# Nanobody mutants against a bacterial ABM domain-containing protein

A valine projects from a helix of the target, a bacterial ABM domain-containing protein, and the starting nanobody surrounds it with aromatic and aliphatic side chains. Every effect on binding described here comes from computation rather than experiment, as does every structure.

Target sequence: MIQLSGKLICKTLDESESVRRFLPEHIRLTKNEPGCVSFVVQATSDPLIWTVEELFADQKSFDAHQERTKKSRWAVETATILREYEIQEVV

Starting nanobody: QLQLVESGGGLVQAGGSLRLSCTASGSSFSMGWFRQGPGKEREFVAVIFISDGSTYYVDSVKGRFTISRDNAKNTLYLQMNSLKSEDTAVYYCAAIVFKGTFPTVYWGKGTRVTVSS

The predicted pose of the binder on its target:
Amino acid sequence: MIQLSGKLICKTLDESESVRRFLPEHIRLTKNEPGCVSFVVQATSDPLIWTVEELFADQKSFDAHQERTKKSRWAVETATILREYEIQEVV
Amino acid sequence: QLQLVESGGGLVQAGGSLRLSCTASGSSFSMGWFRQGPGKEREFVAVIFISDGSTYYVDSVKGRFTISRDNAKNTLYLQMNSLKSEDTAVYYCAAIVFKGTFPTVYWGKGTRVTVSS
Repeated sequence: MIQLSGKLICKTLDESESVRRFLPEHIRLTKNEPGCVSFVVQATSDPLIWTVEELFADQKSFDAHQERTKKSRWAVETATILREYEIQEVV
Repeated sequence: QLQLVESGGGLVQAGGSLRLSCTASGSSFSMGWFRQGPGKEREFVAVIFISDGSTYYVDSVKGRFTISRDNAKNTLYLQMNSLKSEDTAVYYCAAIVFKGTFPTVYWGKGTRVTVSS
């Protein structure tokens, strides 16, 4: 399995509002992808910080998710937000 | 060294039109326009995706702005019609390059658009 863990780190509340507005569609489309095992993005007590936890069945499923994401409204509306991710293969 | 050079900004009355241009030193990326109004953060306006040439616009400009690209000239355009005072901003050409899940945005220097009422 492929695991992604990390944070979205917003510079402003406007960036955080973009996450809030565009995340529901991104979650819905991602959960409908073949090989999406889990996909969780949550607000934290800091209004500028969001946690990200993703799990995909294999590398092919993860790559397909990345290709769809590149063409999404989510990607362009959140493009300026700093991402701190760790990606690893898990058993 | 990716180079992005904008032109076509200026002063225009509300209801008028402007056409922005951006010449790129490369072509293997999605290209778009962002803008920064007075006292605001830079915001997304429009994009052409490299994968299939499809376009996407922020809701506030739909039906008024048209993004296009001339691949032979490596030039991106933004046709802006029915301009409003809230469109006043510095407009930045952008190249959006993905490495895996990480977007990196490369910026031009910007071109100023002022819409007077």

Residues are numbered sequentially along each chain, not by an antibody convention. The valine is target Val76, and it meets binder Phe44, Val47, Phe49 and Tyr56. Nearby helical positions on the target carry the basic residues Lys70, Lys71 and Arg73. The binder's third complementarity-determining region (CDR3) reaches across a target loop at Ala79 to the strand residues Arg83 and Tyr85. Each mutant is compared with the parent sequence, meaning the best design up to that point.

(1) Binder Tyr56, at the end of CDR2, lies against target Arg73 and Val76. When Tyr56 is mutated to Phe, predicted affinity falls and the parent sequence is kept. The mutant cannot be placed reliably on the target, so its contacts are unknown. Only the hydroxyl has been removed, which suggests that this position benefits from a polar group on its ring.

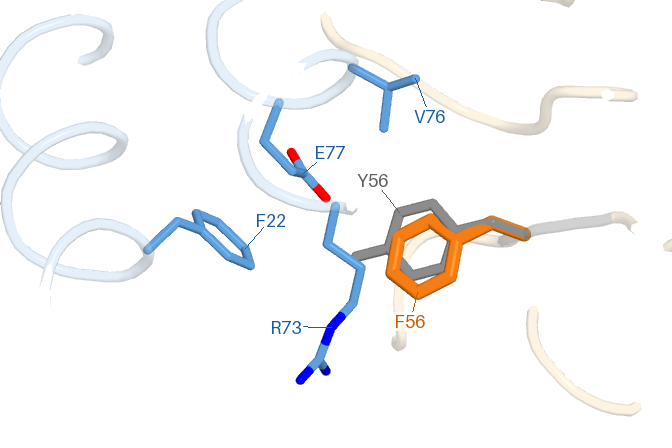
Binder Tyr56 to Phe, overlaid on the parent pose near target Phe22, Arg73, Val76 and Glu77, with the old side chain in gray, the new one in orange and target residues in blue. Only one of the repeated predictions is pictured each time, with dashes for its possible hydrogen bonds; the text follows the consensus of the predictions, so the two can differ.

(2) The mutation Val47 to Trp puts a large ring at the start of the binder's CDR2, where the valine touches target Val76. The mutant ranks worse, and Val47 stays. No dependable model of the complex emerges. An indole is plausibly too bulky for a spot where two small hydrophobic side chains already meet among aromatic neighbours.

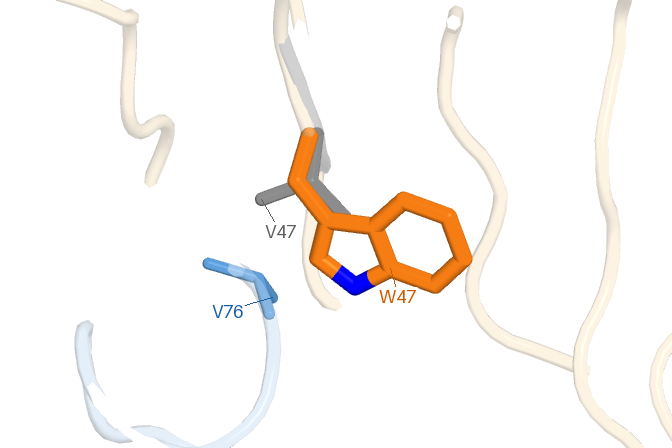
Binder Val47 to Trp, overlaid on the parent pose beside target Val76.

(3) In CDR2, binder Phe49 rests on target Lys70, Lys71 and Val76. Mutating Phe49 to Tyr lowers predicted affinity, and the change is dropped. The mutant's binding geometry is uncertain. One possibility is that the valine and the hydrocarbon stems of the lysines form a nonpolar surface on which an added hydroxyl is poorly accommodated.

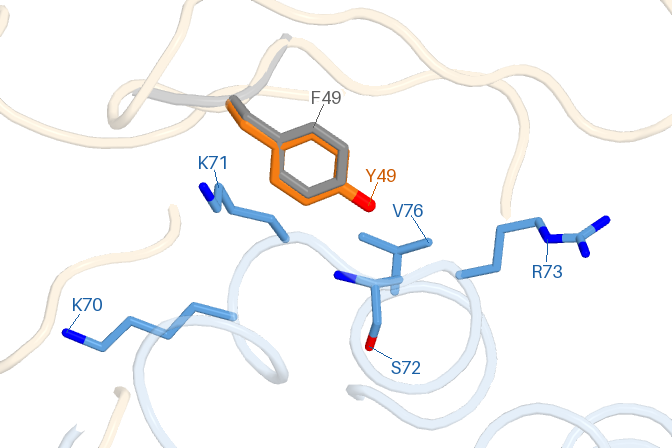
Binder Phe49 to Tyr, superposed on the parent pose with target Lys70, Lys71, Ser72, Arg73 and Val76.

(4) Binder Pro103 sits in CDR3, against target Ala79 and Arg83. The Pro103 to Phe mutant ranks worse, leaving the parent sequence unchanged. Its contacts cannot be assigned with confidence. Proline is compact and restricts the backbone, so phenylalanine may both crowd the target surface and loosen the loop.

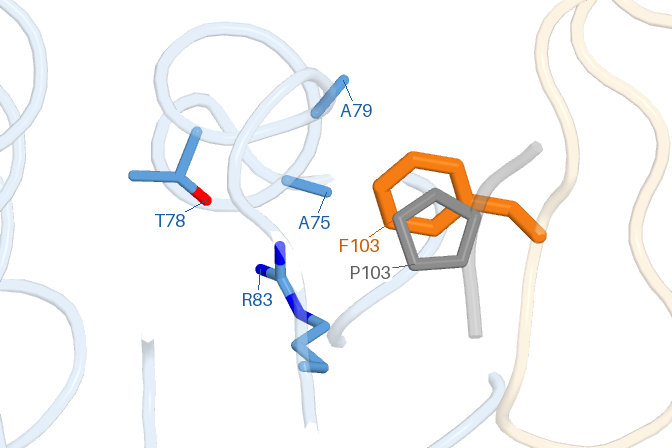
Binder Pro103 to Phe, overlaid on the parent pose near target Ala75, Thr78, Ala79 and Arg83.

(5) Binder Pro103 to Glu introduces an acid where the proline meets target Ala79 and the positively charged Arg83. Predicted affinity falls, and the proline is retained. The modelled complex is too uncertain to establish a salt bridge. The shape of proline appears to be worth more here than a possible charge pair.

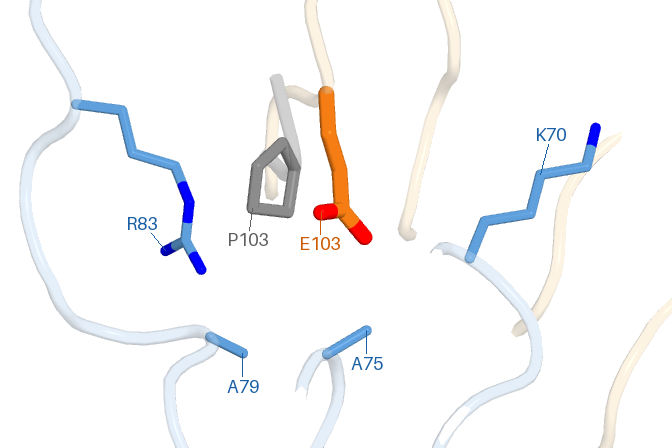
Binder Pro103 to Glu, shown with target Lys70, Ala75, Ala79 and Arg83.

(6) The mutation Phe49 to Gln substitutes a flexible amide for the binder ring that covers target Lys70, Lys71 and Val76. This mutant ranks worse and is set aside. It has no well-defined placement, but the likely cost is the loss of a broad hydrophobic face against the helix.

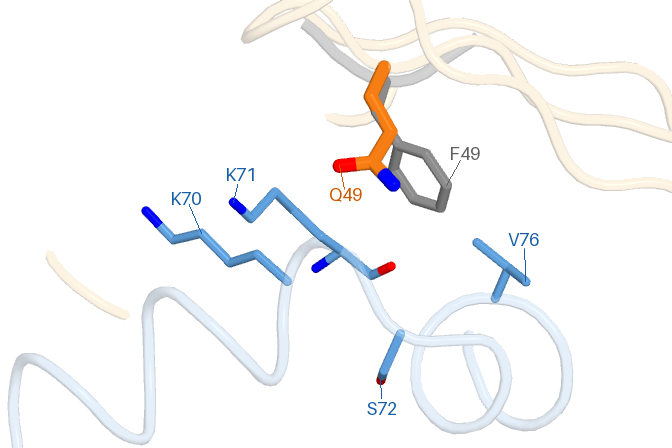
Binder Phe49 to Gln, superposed on the parent pose with target Lys70, Lys71, Ser72 and Val76.

(7) Binder Phe98, in CDR3, leans on target Lys70. With Phe98 mutated to Trp, predicted affinity rises, and the mutant becomes the parent sequence. Trp98 keeps the lysine contact and also reaches target Ala75. The larger ring probably covers helix surface that phenylalanine leaves open, and the small alanine side chain gives it room to do so.

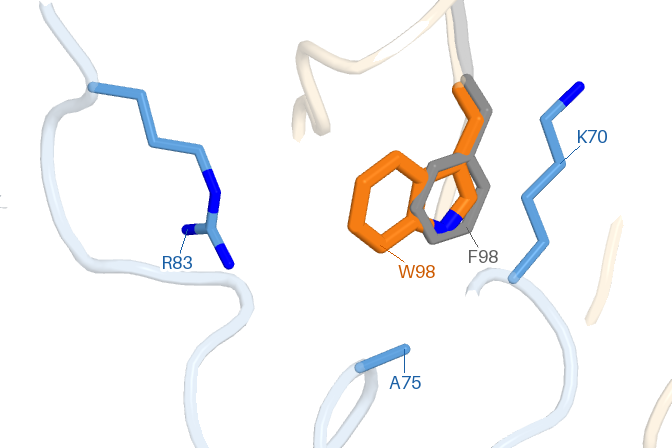
Binder Phe98 to Trp, shown with target Lys70, Ala75 and Arg83.

(8) Near the end of CDR3, binder Val105 contacts Ala79 in the target loop. Changing Val105 to Pro gives a mutant that ranks worse, so the valine remains. How the mutant would sit on the target is unclear. Although similar to valine in size, proline lacks a backbone NH and allows fewer conformations, which may distort the base of CDR3.

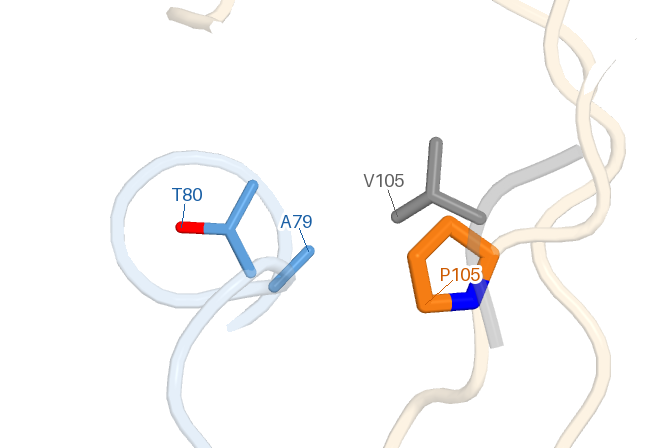
Binder Val105 to Pro, beside target Ala79 and Thr80.

(9) Binder Trp98 to Met exchanges the ring spanning target Lys70 and Ala75 for a slender, flexible hydrophobic chain. Predicted affinity falls sharply, and Trp98 is kept. The calculation yields no trustworthy complex. Tryptophan outranks both phenylalanine and methionine here, implying that the position needs a wide, flat surface as well as hydrophobicity.

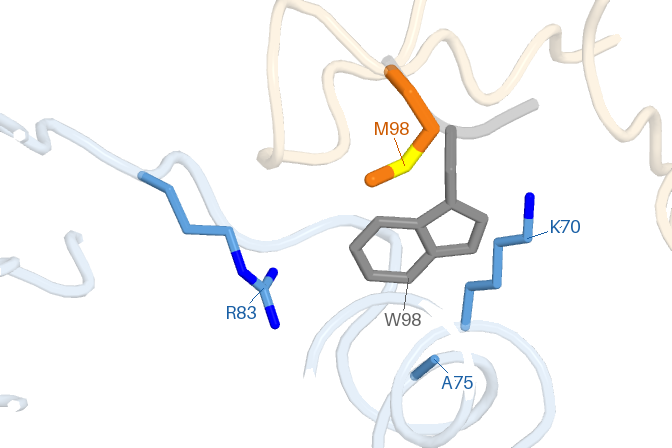
Binder Trp98 to Met, shown with target Lys70, Ala75 and Arg83.

(10) In the current parent sequence, binder Ser51 of CDR2 only grazes target Lys71. The Ser51 to Arg mutant ranks worse and is not carried forward. Its position on the target is unresolved. A long cationic side chain beside a lysine could suffer from charge repulsion, crowding or both.

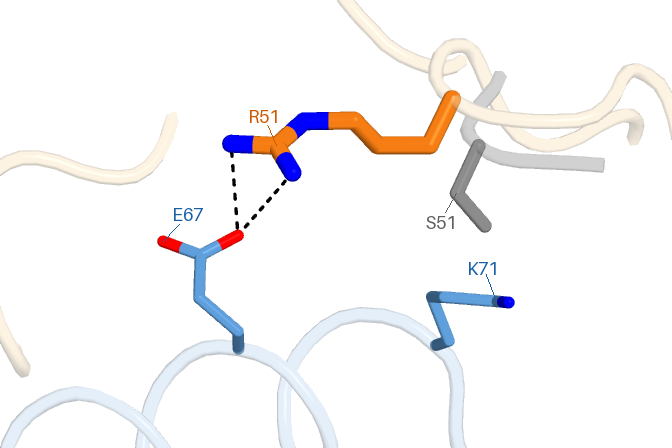
Binder Ser51 to Arg, near target Glu67 and Lys71.

(11) Binder Phe49 to Gln is now made in the Trp98 background, where the phenylalanine touches target Lys71 and Val76. The fall in predicted affinity is large, and Phe49 stays. Again there are no reliable contacts to inspect. The larger ring in CDR3 apparently cannot replace nonpolar packing by CDR2, where both tyrosine and glutamine rank below phenylalanine.

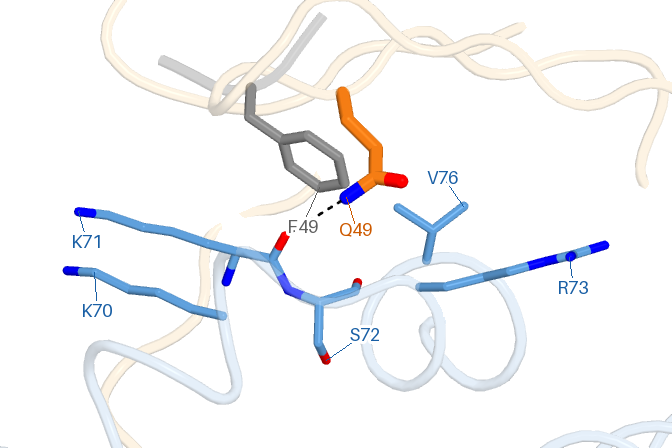
Binder Phe49 to Gln in the Trp98 background, with target Lys70, Lys71, Ser72, Arg73 and Val76.

(12) Binder Phe29, in CDR1, makes no consistent contact with the target. On mutation of Phe29 to Asp, the design ranks far better and becomes the parent sequence, now carrying Asp29 and Trp98. The aspartate lies against target Lys70 and forms a salt bridge with it. Other contacts shift too: binder Ile96 meets target Ala79 and binder Thr101 meets target Phe62, while binder Tyr56 loses its contact with target Val76. The gain most likely comes from turning an unengaged hydrophobic residue into a charge partner for the basic helix, although the altered packing may contribute.

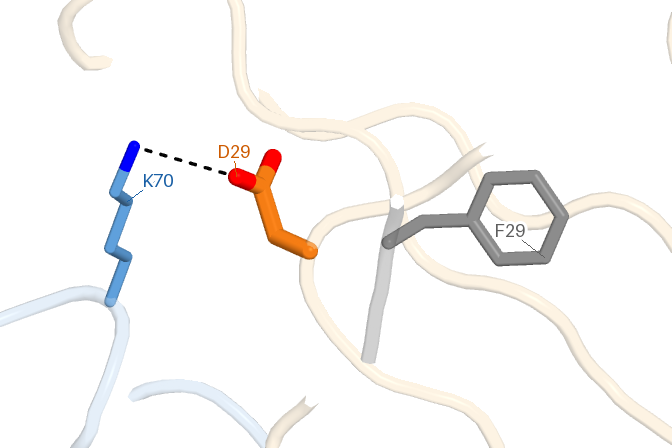
Binder Phe29 to Asp, beside target Lys70.

(13) The mutation Val105 to Ser places a small polar residue where the binder's valine meets target Ala79. Predicted affinity falls steeply, so the parent sequence stands. Ser105 loses the alanine contact and merely brushes target Thr80, and binder Thr101 no longer reaches target Phe62. Taken with the proline mutant, this suggests that valine supplies both nonpolar bulk and a backbone geometry that helps seat CDR3.

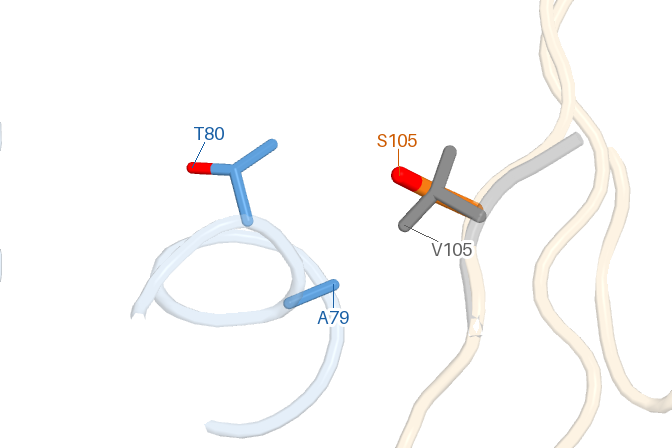
Binder Val105 to Ser, shown with target Ala79 and Thr80.

(14) Binder Pro103 to Val presents target Ala79 and Arg83, the proline's partners, with another hydrophobic side chain of similar size. The mutant ranks far worse and is discarded. No convincing bound arrangement is found. Since aromatic, acidic and small aliphatic replacements all lose, proline's ring and its restraint on the backbone are probably what this position needs.

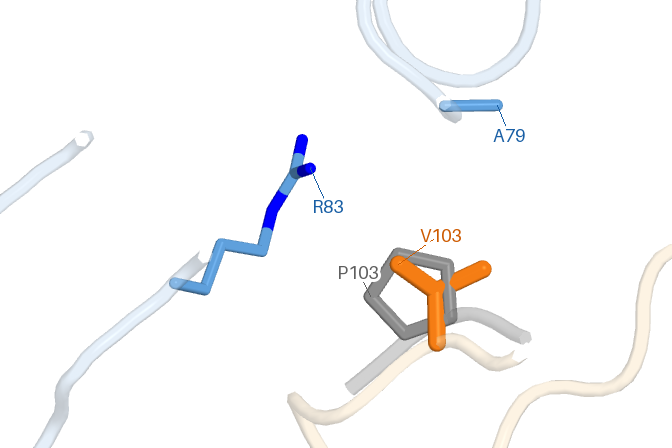
Binder Pro103 to Val, near target Ala79 and Arg83.

(15) In the middle of CDR3, binder Thr101 touches target Leu4, Phe62, Gln66 and Tyr85. Mutating Thr101 to Ser raises predicted affinity, and Ser101 joins Asp29 and Trp98 in the parent sequence. The serine stays against Tyr85 and forms a hydrogen bond to Gln66, while giving up Leu4 and Phe62. Removing threonine's methyl branch may ease an awkward fit and let the hydroxyl turn toward the glutamine. Touching more of the target does not in itself make a design rank better.

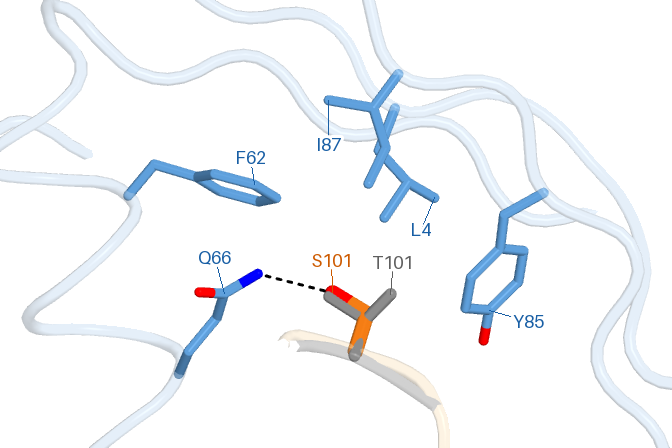
Binder Thr101 to Ser, among target Leu4, Phe62, Gln66, Tyr85 and Ile87.

(16) Binder Ser101 to Pro puts a nonpolar ring in place of the residue that hydrogen-bonds to target Gln66 and rests on target Tyr85. The mutant ranks better and is adopted as the parent sequence. Pro101 lacks the hydrogen bond but nestles against Gln66 and the target's strand residues Leu4, Tyr85 and Ile87. Binder Trp98 also gains a contact with target Arg83. Proline probably fits this largely hydrophobic patch while stiffening the loop. The order of proline over serine over threonine suggests that shape and backbone preference count for more here than a hydroxyl does.

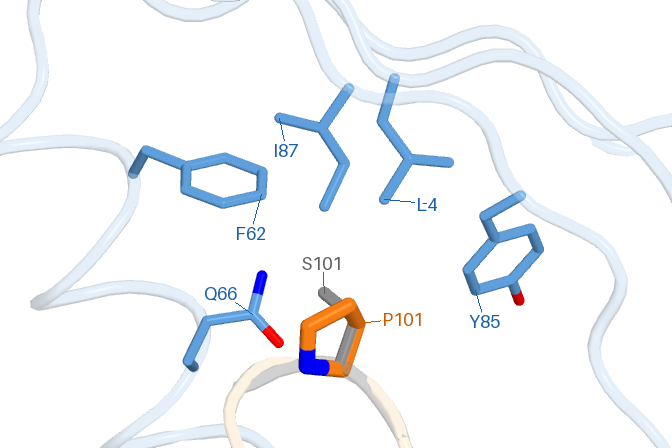
Binder Ser101 to Pro, among target Leu4, Phe62, Gln66, Tyr85 and Ile87.

The best design overall carries Phe29 to Asp, Phe98 to Trp and Thr101 to Pro. It ranks far better than the starting nanobody, and its interface is predicted with confidence.

Final nanobody: QLQLVESGGGLVQAGGSLRLSCTASGSSDSMGWFRQGPGKEREFVAVIFISDGSTYYVDSVKGRFTISRDNAKNTLYLQMNSLKSEDTAVYYCAAIVWKGPFPTVYWGKGTRVTVSS

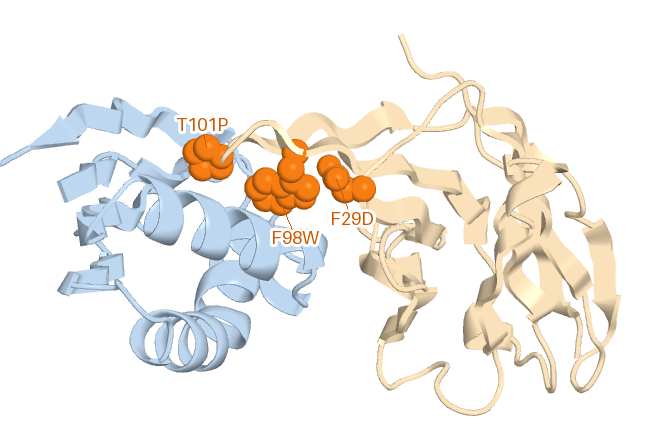
The whole final complex, with the target in pale blue, the binder in pale orange and the side chains that differ from the start as orange spheres.

Along the target's helical surface, the predictions favor close nonpolar packing bordered by polar partners. Target Val76 is enclosed by binder Phe44, Val47 and Phe49, with a small side chain preferred at 47 and a plain phenyl ring at 49. Tyrosine is favored at binder position 56, and in the final model it forms hydrogen bonds to target Arg73 and Glu77. Target Lys70 is best served by an acid at binder position 29 together with a broad aromatic ring at 98, which also covers target Ala75 and Arg83.

Across the target's loop and strands, the predictions favor a compact, restrained CDR3. This means proline at 101 against target Leu4, Tyr85 and Ile87, proline at 103 against target Ala79 and Arg83, and valine at 105 against target Ala79. Binder Ile96, Phe102 and Trp107 extend this surface, and binder Glu41 hydrogen-bonds to target Thr12 while lying close to the like-charged target Asp14. These positions, like binder Phe44, are not varied, so their preferences are untested. The changes to avoid in the binder, by these predictions, are a bulky ring at 47, polar groups at 49, a long positive side chain at 51, loss of the hydroxyl at 56, a flexible chain at 98, replacement of Pro103, and serine or proline at 105.